# Antibody mutants against the Stress responsive A/B Barrel Domain

The target is the Stress responsive A/B Barrel Domain from Eubacteriales: MVRHVIIWDLKEGLTDRESVKAEIKQKLEALAGVVPGLAEIHVYTDLLDSSKGDLMLDSLFESREALAGYQIHPEHLKAAEVVRGAASHRSCADIEI

The starting antibody Fv, with heavy chain (HC) and light chain (LC) each numbered sequentially: VH: QVQLVQSGAEVKKPGASVKVSCKASGYTITNSLINWVRQAPGQGLEWMGWIYSNWDEKDYAQKVQGRVTMTADTSTSTAYMDLRSLRSDDTAVYYCARLDSYEKSIVIDVWGQGTTVTVSS VL: DIVMTQTPLSLSVTPGQPASISCKSSQSVKNSGGTNLLYWYLQKPGQPPQLLIYEASKRFSGVPDRFSGSGSGTDFTLKISRVEAEDVGIYYCMQLRHLPLTFGQGTKVEIK

Computed backbone of the complex, before any changes:
Amino acid sequence: MVRHVIIWDLKEGLTDRESVKAEIKQKLEALAGVVPGLAEIHVYTDLLDSSKGDLMLDSLFESREALAGYQIHPEHLKAAEVVRGAASHRSCADIEI
Amino acid sequence: QVQLVQSGAEVKKPGASVKVSCKASGYTITNSLINWVRQAPGQGLEWMGWIYSNWDEKDYAQKVQGRVTMTADTSTSTAYMDLRSLRSDDTAVYYCARLDSYEKSIVIDVWGQGTTVTVSS
Amino acid sequence: DIVMTQTPLSLSVTPGQPASISCKSSQSVKNSGGTNLLYWYLQKPGQPPQLLIYEASKRFSGVPDRFSGSGSGTDFTLKISRVEAEDVGIYYCMQLRHLPLTFGQGTKVEIK
Repeated sequence: MVRHVIIWDLKEGLTDRESVKAEIKQKLEALAGVVPGLAEIHVYTDLLDSSKGDLMLDSLFESREALAGYQIHPEHLKAAEVVRGAASHRSCADIEI
Repeated sequence: QVQLVQSGAEVKKPGASVKVSCKASGYTITNSLINWVRQAPGQGLEWMGWIYSNWDEKDYAQKVQGRVTMTADTSTSTAYMDLRSLRSDDTAVYYCARLDSYEKSIVIDVWGQGTTVTVSS
Repeated sequence: DIVMTQTPLSLSVTPGQPASISCKSSQSVKNSGGTNLLYWYLQKPGQPPQLLIYEASKRFSGVPDRFSGSGSGTDFTLKISRVEAEDVGIYYCMQLRHLPLTFGQGTKVEIK
């Protein structure tokens, strides 16, 4: 299985940062049961003050191929558009488990 | 009209590097993965890896891991494959190919015209 | 790596006659949802590969209905009901289930 973790920094000067985080969480978590081979998906928006980042995706895929299909899935692309408009930085870690 | 147009043929010596370009038109390259596939003379097709150009995320075939770098420039809608430390058995036609959604499935549907790389001493 | 084995490696067919190509995978190419991530390509002389069949049995846009795919798991077949001159080339199966993506050795189809 493949664990896919993303930490985003949001752009400074965003209007209503909490609304933007909520939209990203809603769109990404709605992929549960829609994307083939997506076993778990969670977006955390209330990170502790010790965090370096504004929100975190933690997702689990059946395989590397399932992760590739997720990235190009039309519903994921809609969510990725919102993230691209809002994020200033993205860190990604993928691990086989 | 969706197209992938590749750079021209290359002749290289062993130990050199080659960088092949793949320019996309008729679609947004950030909405797909770009595969690189090569074909040695008279041989079958060999997958080298892919890149998701939106976030510069990639997977390489183990056979070329450490010698290949795949990149994308979303502002020019162009993907690149850089193969280093060339050997005579890297002589092949190199194709870029789009992985995309089709009818709720995934397909590799659009291929570039191919770039011939010849490695000879 | 999943090994894809095609048989035969070469076919010589009289125009208008059927052709059949077998592809066997060393592991199942079926995902957890039951979808066979198995594809058929035709590479005509001097051209890049073109997609014919996806998900083992579905024809891609613009592919004539004389092409059909069947099979599941590890055993797959491409059939051409009536071979035409434009069908000459090398046919490849490919799996997308596991990295690295792998192709069969190819089946060269020629007209007698």

All structures and effects on binding described here are a prediction model's estimates, not measurements.

## 1. HC E57D

HC E57D, in CDR-H2, is expected to hurt binding. HC Glu57 hydrogen-bonds to target Gln71 and forms a salt bridge with target Arg90, whereas the mutant cannot be docked reliably. Aspartate keeps the charge but is one methylene shorter, so reach probably matters. The starting sequence remains the working design.

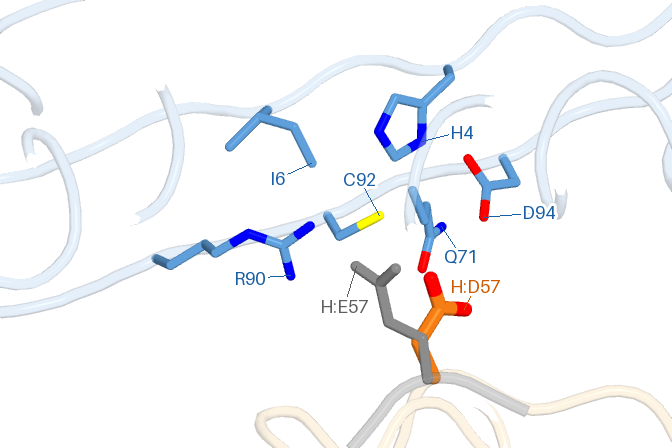
HC E57D overlaid on the earlier pose, with the old side chain gray, the new one orange, and target residues including Gln71 and Arg90 blue. Here and below, any dashes link polar atoms that lie close in one sampled model; the text follows the consensus of the predictions, so the two can differ.

## 2. HC S101D

In CDR-H3, HC S101D leaves predicted binding about the same. Serine's hydrogen bond to the backbone of target Ile72 gives way to aspartate resting against target Pro74. One modest contact seems to replace another, and serine stays.

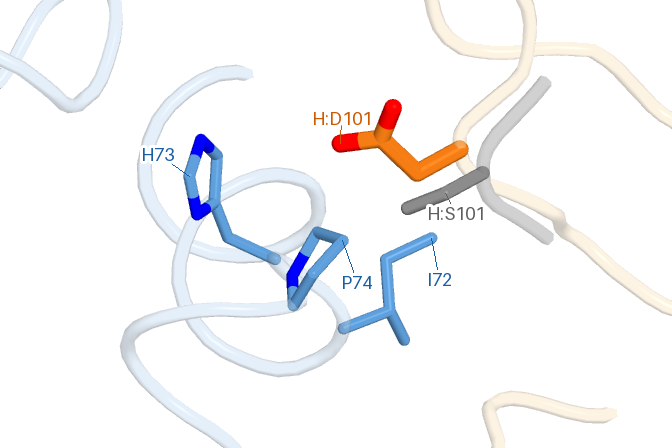
HC S101D beside target Ile72, His73 and Pro74.

## 3. LC L99K

The CDR-L3 mutant LC L99K is a poorer predicted binder. LC Leu99 lies against target Arg64, but with lysine the antibody's placement becomes uncertain. Leucine can cover the hydrocarbon stem of an arginine, while lysine brings a positive charge that may repel it.

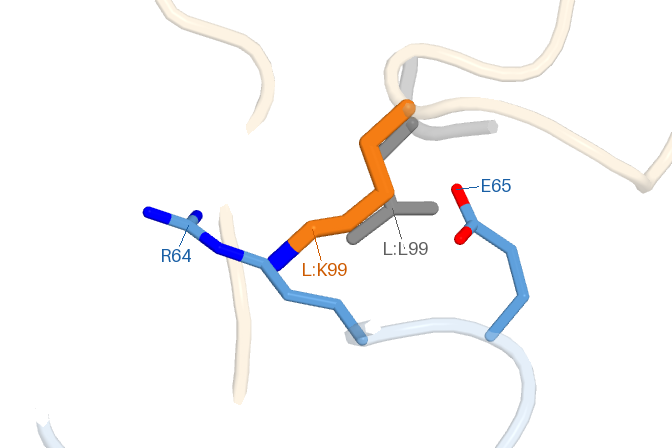
LC L99K overlaid on the earlier pose, with target Arg64 and Glu65.

## 4. LC L96N

LC L96N, also in CDR-L3, scores below the working design. LC Leu96 only grazes target Glu65, yet the mutant has no dependable modelled complex. So faint a contact does not explain the loss; the leucine may instead support the loop.

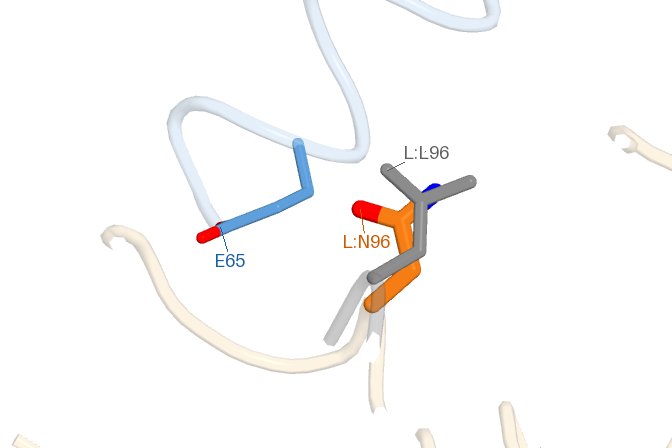
LC L96N near target Glu65.

## 5. HC W55L

With HC W55L in CDR-H2, the antibody is predicted to bind more weakly. HC Trp55 spreads across target Val83, Arg84 and Arg90, and the mutant's binding position is unclear. Leucine offers neither an aromatic face nor a negative charge, so it may be a poor partner for arginine.

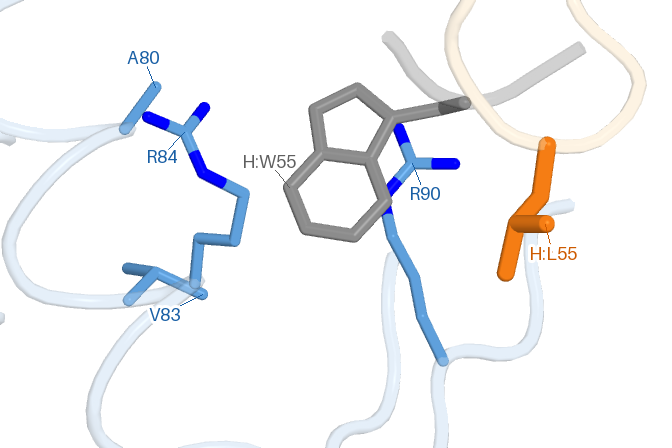
HC W55L overlaid on the earlier pose, with target Val83, Arg84 and Arg90.

## 6. HC E103G

The CDR-H3 mutation HC E103G is expected to hurt. HC Glu103 has no persistent contact with the target, and the mutant cannot be placed with confidence, so contacts offer no explanation. Glycine might make the loop too flexible.

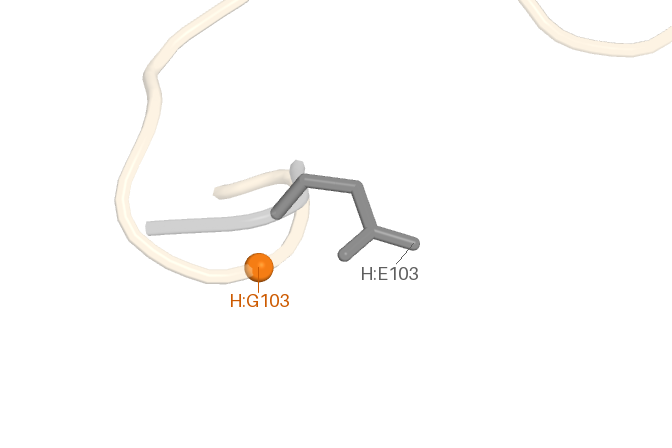
HC E103G overlaid on the earlier pose, with no target residue near enough to draw.

## 7. HC S101Y

HC S101Y gives a better predicted binder. Where serine hydrogen-bonds to the backbone of target Ile72, tyrosine bonds to the backbone of target Gly69 and lies across Gly69, Ile72, His73 and Pro74. The ring's broader coverage of this helix end and adjoining loop probably supplies the gain. This mutant becomes the working design.

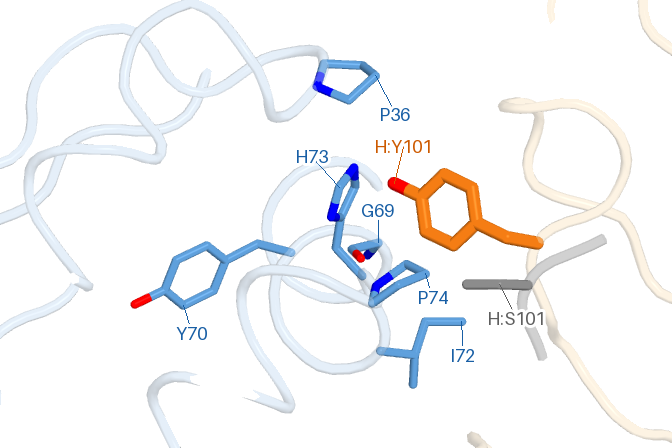
HC S101Y with target Gly69, Ile72, His73 and Pro74.

## 8. HC Y52F

The CDR-H2 mutant HC Y52F scores level with the working design and is not kept. Removing the hydroxyl removes a hydrogen bond to the backbone of target Gln71, but the ring still meets Gln71 and Ile72. Elsewhere, LC Ser32 loses its backbone hydrogen bond to target Glu62. The ring appears to matter more than its hydroxyl.

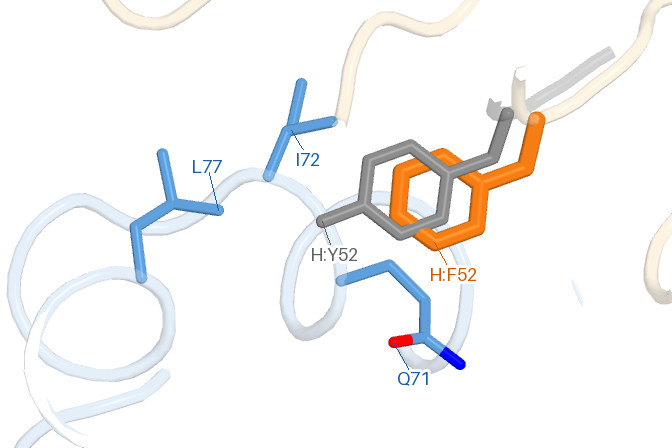
HC Y52F with target Gln71, Ile72 and Leu77.

## 9. HC Y101T

HC Y101T is predicted to bind far more weakly. It removes the tyrosine that spans target Gly69, Ile72, His73 and Pro74, and no reliable complex emerges. Threonine also has a hydroxyl, but its short, branched side chain presumably cannot cover that surface.

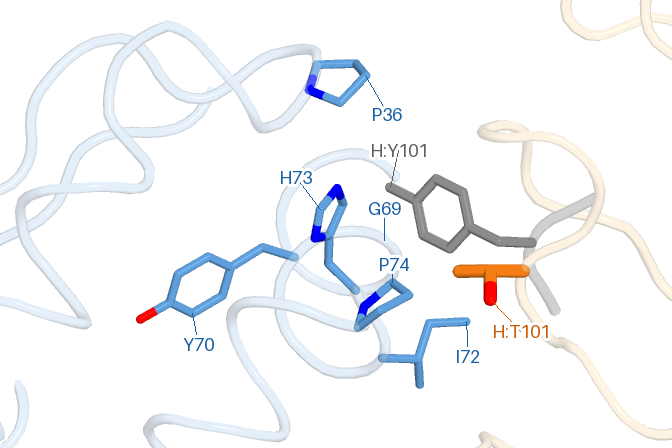
HC Y101T with target Gly69, Ile72, His73 and Pro74.

## 10. HC Y52R

Predicted binding weakens with HC Y52R. Arginine still touches target Gln71, but loses both tyrosine's hydrogen bond to that backbone and its contact with target Ile72. Since phenylalanine manages without the hydrogen bond, the likelier cause is the loss of the ring or the added charge.

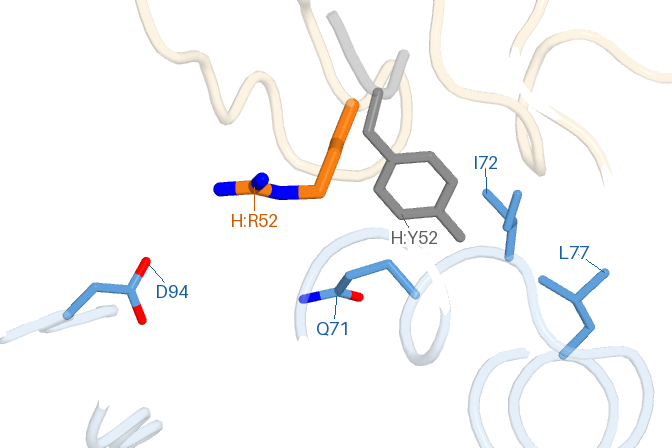
HC Y52R with target Gln71, Ile72, Leu77 and Asp94.

## 11. HC W55D

HC W55D is expected to make little difference. In the current working design, HC Trp55 leans on target Arg90; aspartate keeps that contact and adds a salt bridge. Charge pairing may compensate for the missing ring in a way leucine cannot, although leucine was tried in an earlier background. Tryptophan stays.

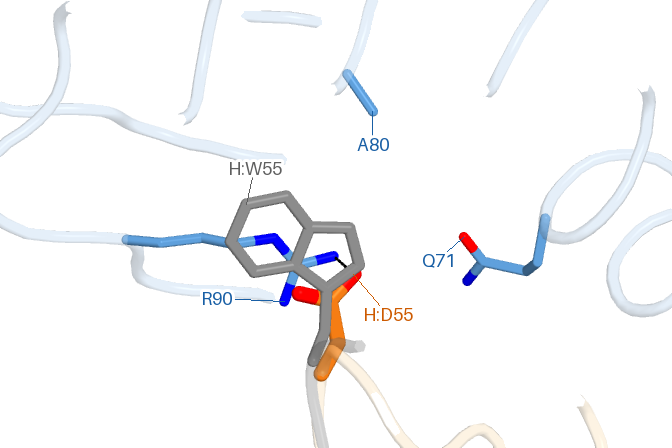
HC W55D with target Gln71, Ala80 and Arg90.

## 12. LC R97S

LC R97S, in CDR-L3, makes a poorer predicted binder. LC Arg97, paired with target Glu62 in the starting design, now forms a salt bridge with target Glu65. With serine the docking is uncertain, plausibly because a short, neutral side chain cannot engage this acidic patch.

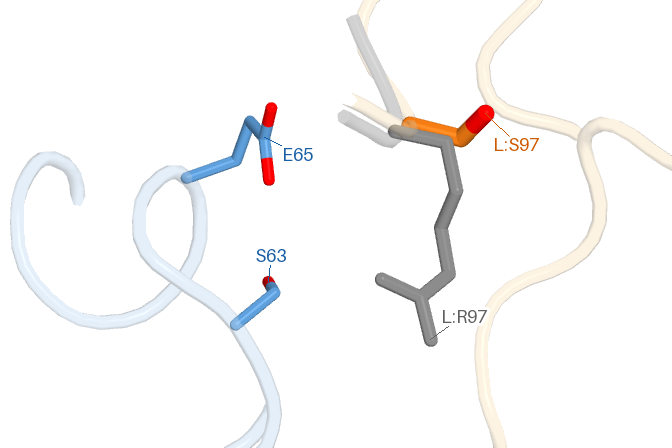
LC R97S near target Ser63 and Glu65.

## 13. LC R97H

The mutant LC R97H scores far below the working design. Again the arginine that pairs with target Glu65 is gone, and the antibody finds no convincing position. Histidine is shorter and mostly uncharged at neutral pH, so both replacements suggest a need for reach and positive charge. The contacts do not show why histidine costs more.

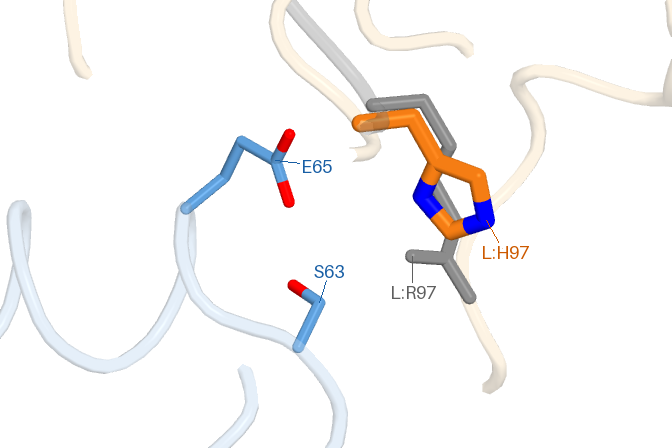
LC R97H near target Ser63 and Glu65.

## 14. LC G33R

With LC G33R in CDR-L1, the antibody is predicted to bind more tightly. Glycine makes no lasting contact, whereas arginine lies along target loop residues Pro36 and Gly37 and forms a salt bridge with target Glu62. Its length and charge both seem to suit this site.

Elsewhere, HC Trp50 meets target Arg64 and HC Ile106 meets target Glu65, while LC Ser32 loses its backbone hydrogen bond to target Glu62. The mutation joins HC S101Y in the working design.

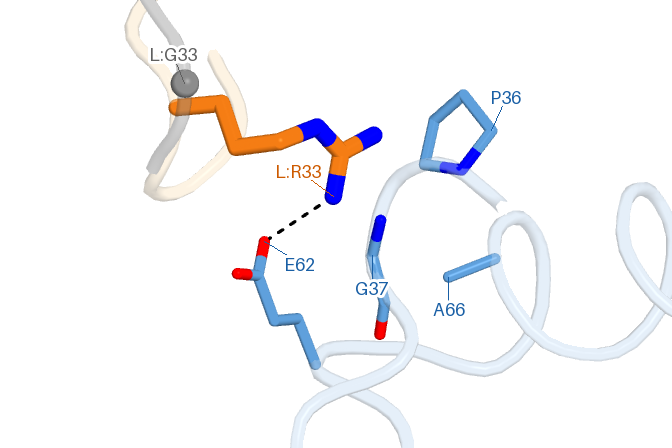
LC G33R with target Pro36, Gly37 and Glu62.

## 15. HC D100V

HC D100V, in CDR-H3, is expected to help and is carried forward. Aspartate and valine both merely brush target Ile72, so direct contact does not explain the gain. HC Leu33 now reaches Ile72 of the target, while the newly gained contacts of HC Trp50 and HC Ile106 disappear. Valine may act indirectly, by changing how the loop sits.

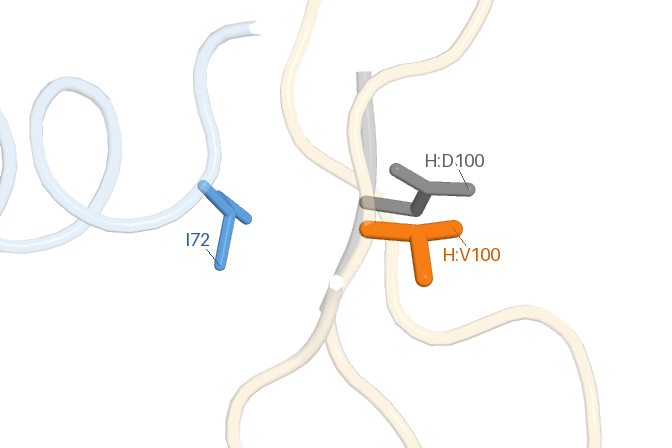
HC D100V near target Ile72.

## 16. HC Y52F

In this newer background, HC Y52F again leaves predicted binding essentially unchanged. Phenylalanine gives up the hydrogen bond to the backbone of target Gln71, stays against that residue and adds contact with target Ile72. The hydroxyl once more looks dispensable, but the working design keeps tyrosine.

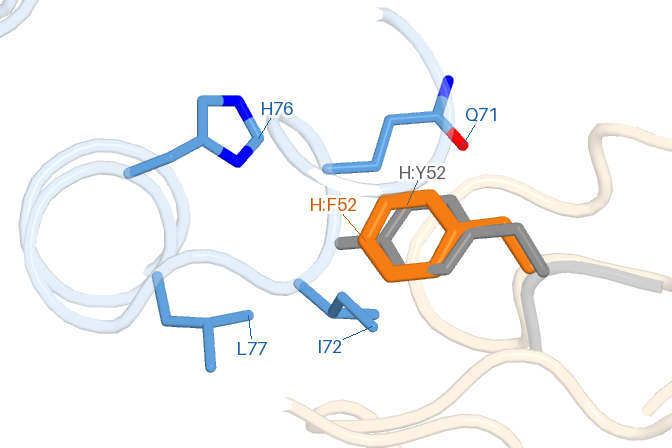
HC Y52F with target Gln71, Ile72, His76 and Leu77.

## 17. LC R33S

LC R33S is predicted to bind more weakly. LC Arg33 at this stage covers target Pro36 and Gly37 and forms salt bridges with target Glu62 and Glu65; serine scarcely reaches Pro36.

Around target Glu65, LC Leu99 gains packing and a backbone hydrogen bond as LC Leu37 loses contact, and HC Leu33 also meets target Ala68. These shifts apparently cannot replace the arginine, which stays.

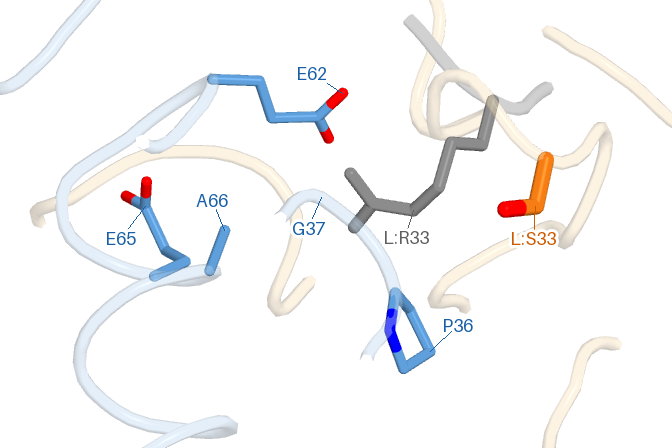
LC R33S with target Pro36, Gly37, Glu62 and Glu65.

## 18. HC L33F

The CDR-H1 mutant HC L33F scores above the working design and replaces it. Leucine contacts only target Ile72, while phenylalanine spans Ala68, Gln71 and Ile72. The larger ring probably fills the space against this target helix more completely. HC Trp50 also regains target Arg64, though HC Tyr101 no longer rests on target Gly69.

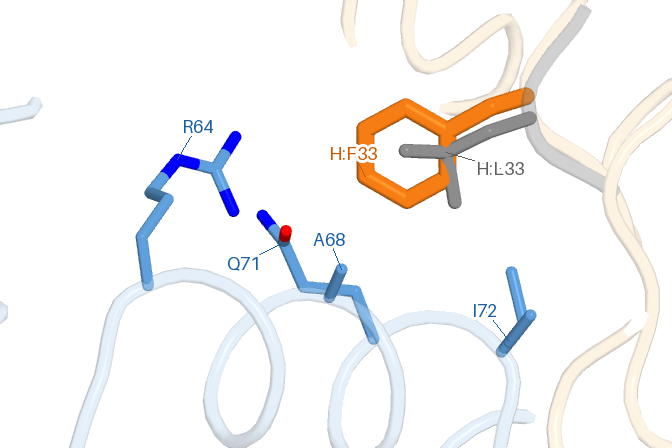
HC L33F with target Arg64, Ala68, Gln71 and Ile72.

## The final design and what the target wants

The best design of the series combines HC L33F+D100V+S101Y with LC G33R: VH: QVQLVQSGAEVKKPGASVKVSCKASGYTITNSFINWVRQAPGQGLEWMGWIYSNWDEKDYAQKVQGRVTMTADTSTSTAYMDLRSLRSDDTAVYYCARLVYYEKSIVIDVWGQGTTVTVSS VL: DIVMTQTPLSLSVTPGQPASISCKSSQSVKNSRGTNLLYWYLQKPGQPPQLLIYEASKRFSGVPDRFSGSGSGTDFTLKISRVEAEDVGIYYCMQLRHLPLTFGQGTKVEIK

It is a far better predicted binder than the start, and its interface is modelled with confidence.

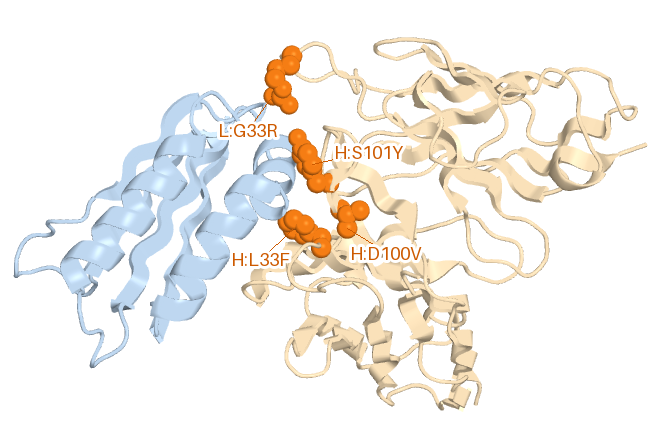
The final complex, with the target pale blue, the antibody pale orange, and the side chains of HC L33F+D100V+S101Y and LC G33R as orange spheres.

The predictions favor aromatic rings over the target surface from Ala68 to Pro74. HC Phe33, Tyr52 and Tyr101 converge on target Ile72, joined by HC Leu99 and Ile106. Tyrosine and phenylalanine serve about equally at HC 52, and valine is preferred to aspartate at HC 100, probably for an indirect reason.

Around this core, the predictions favor complementary charges with enough reach. HC Glu57 pairs with target Arg90, and HC Asp59, which is never varied, with target Arg64. HC 55, also facing target Arg90, accepts tryptophan or aspartate. Near target Glu62 and Glu65, arginine is preferred at LC 33 and LC 97, although the LC Arg97 salt bridge does not appear in the final model.

The predictions argue against shortening HC Glu57, replacing either LC arginine with a smaller neutral residue, or putting threonine at HC 101, leucine at HC 55, or a positive charge at HC 52 or LC 99. They also favor keeping LC Leu96 and HC Glu103, a reminder that a residue with little or no target contact is not necessarily free to change.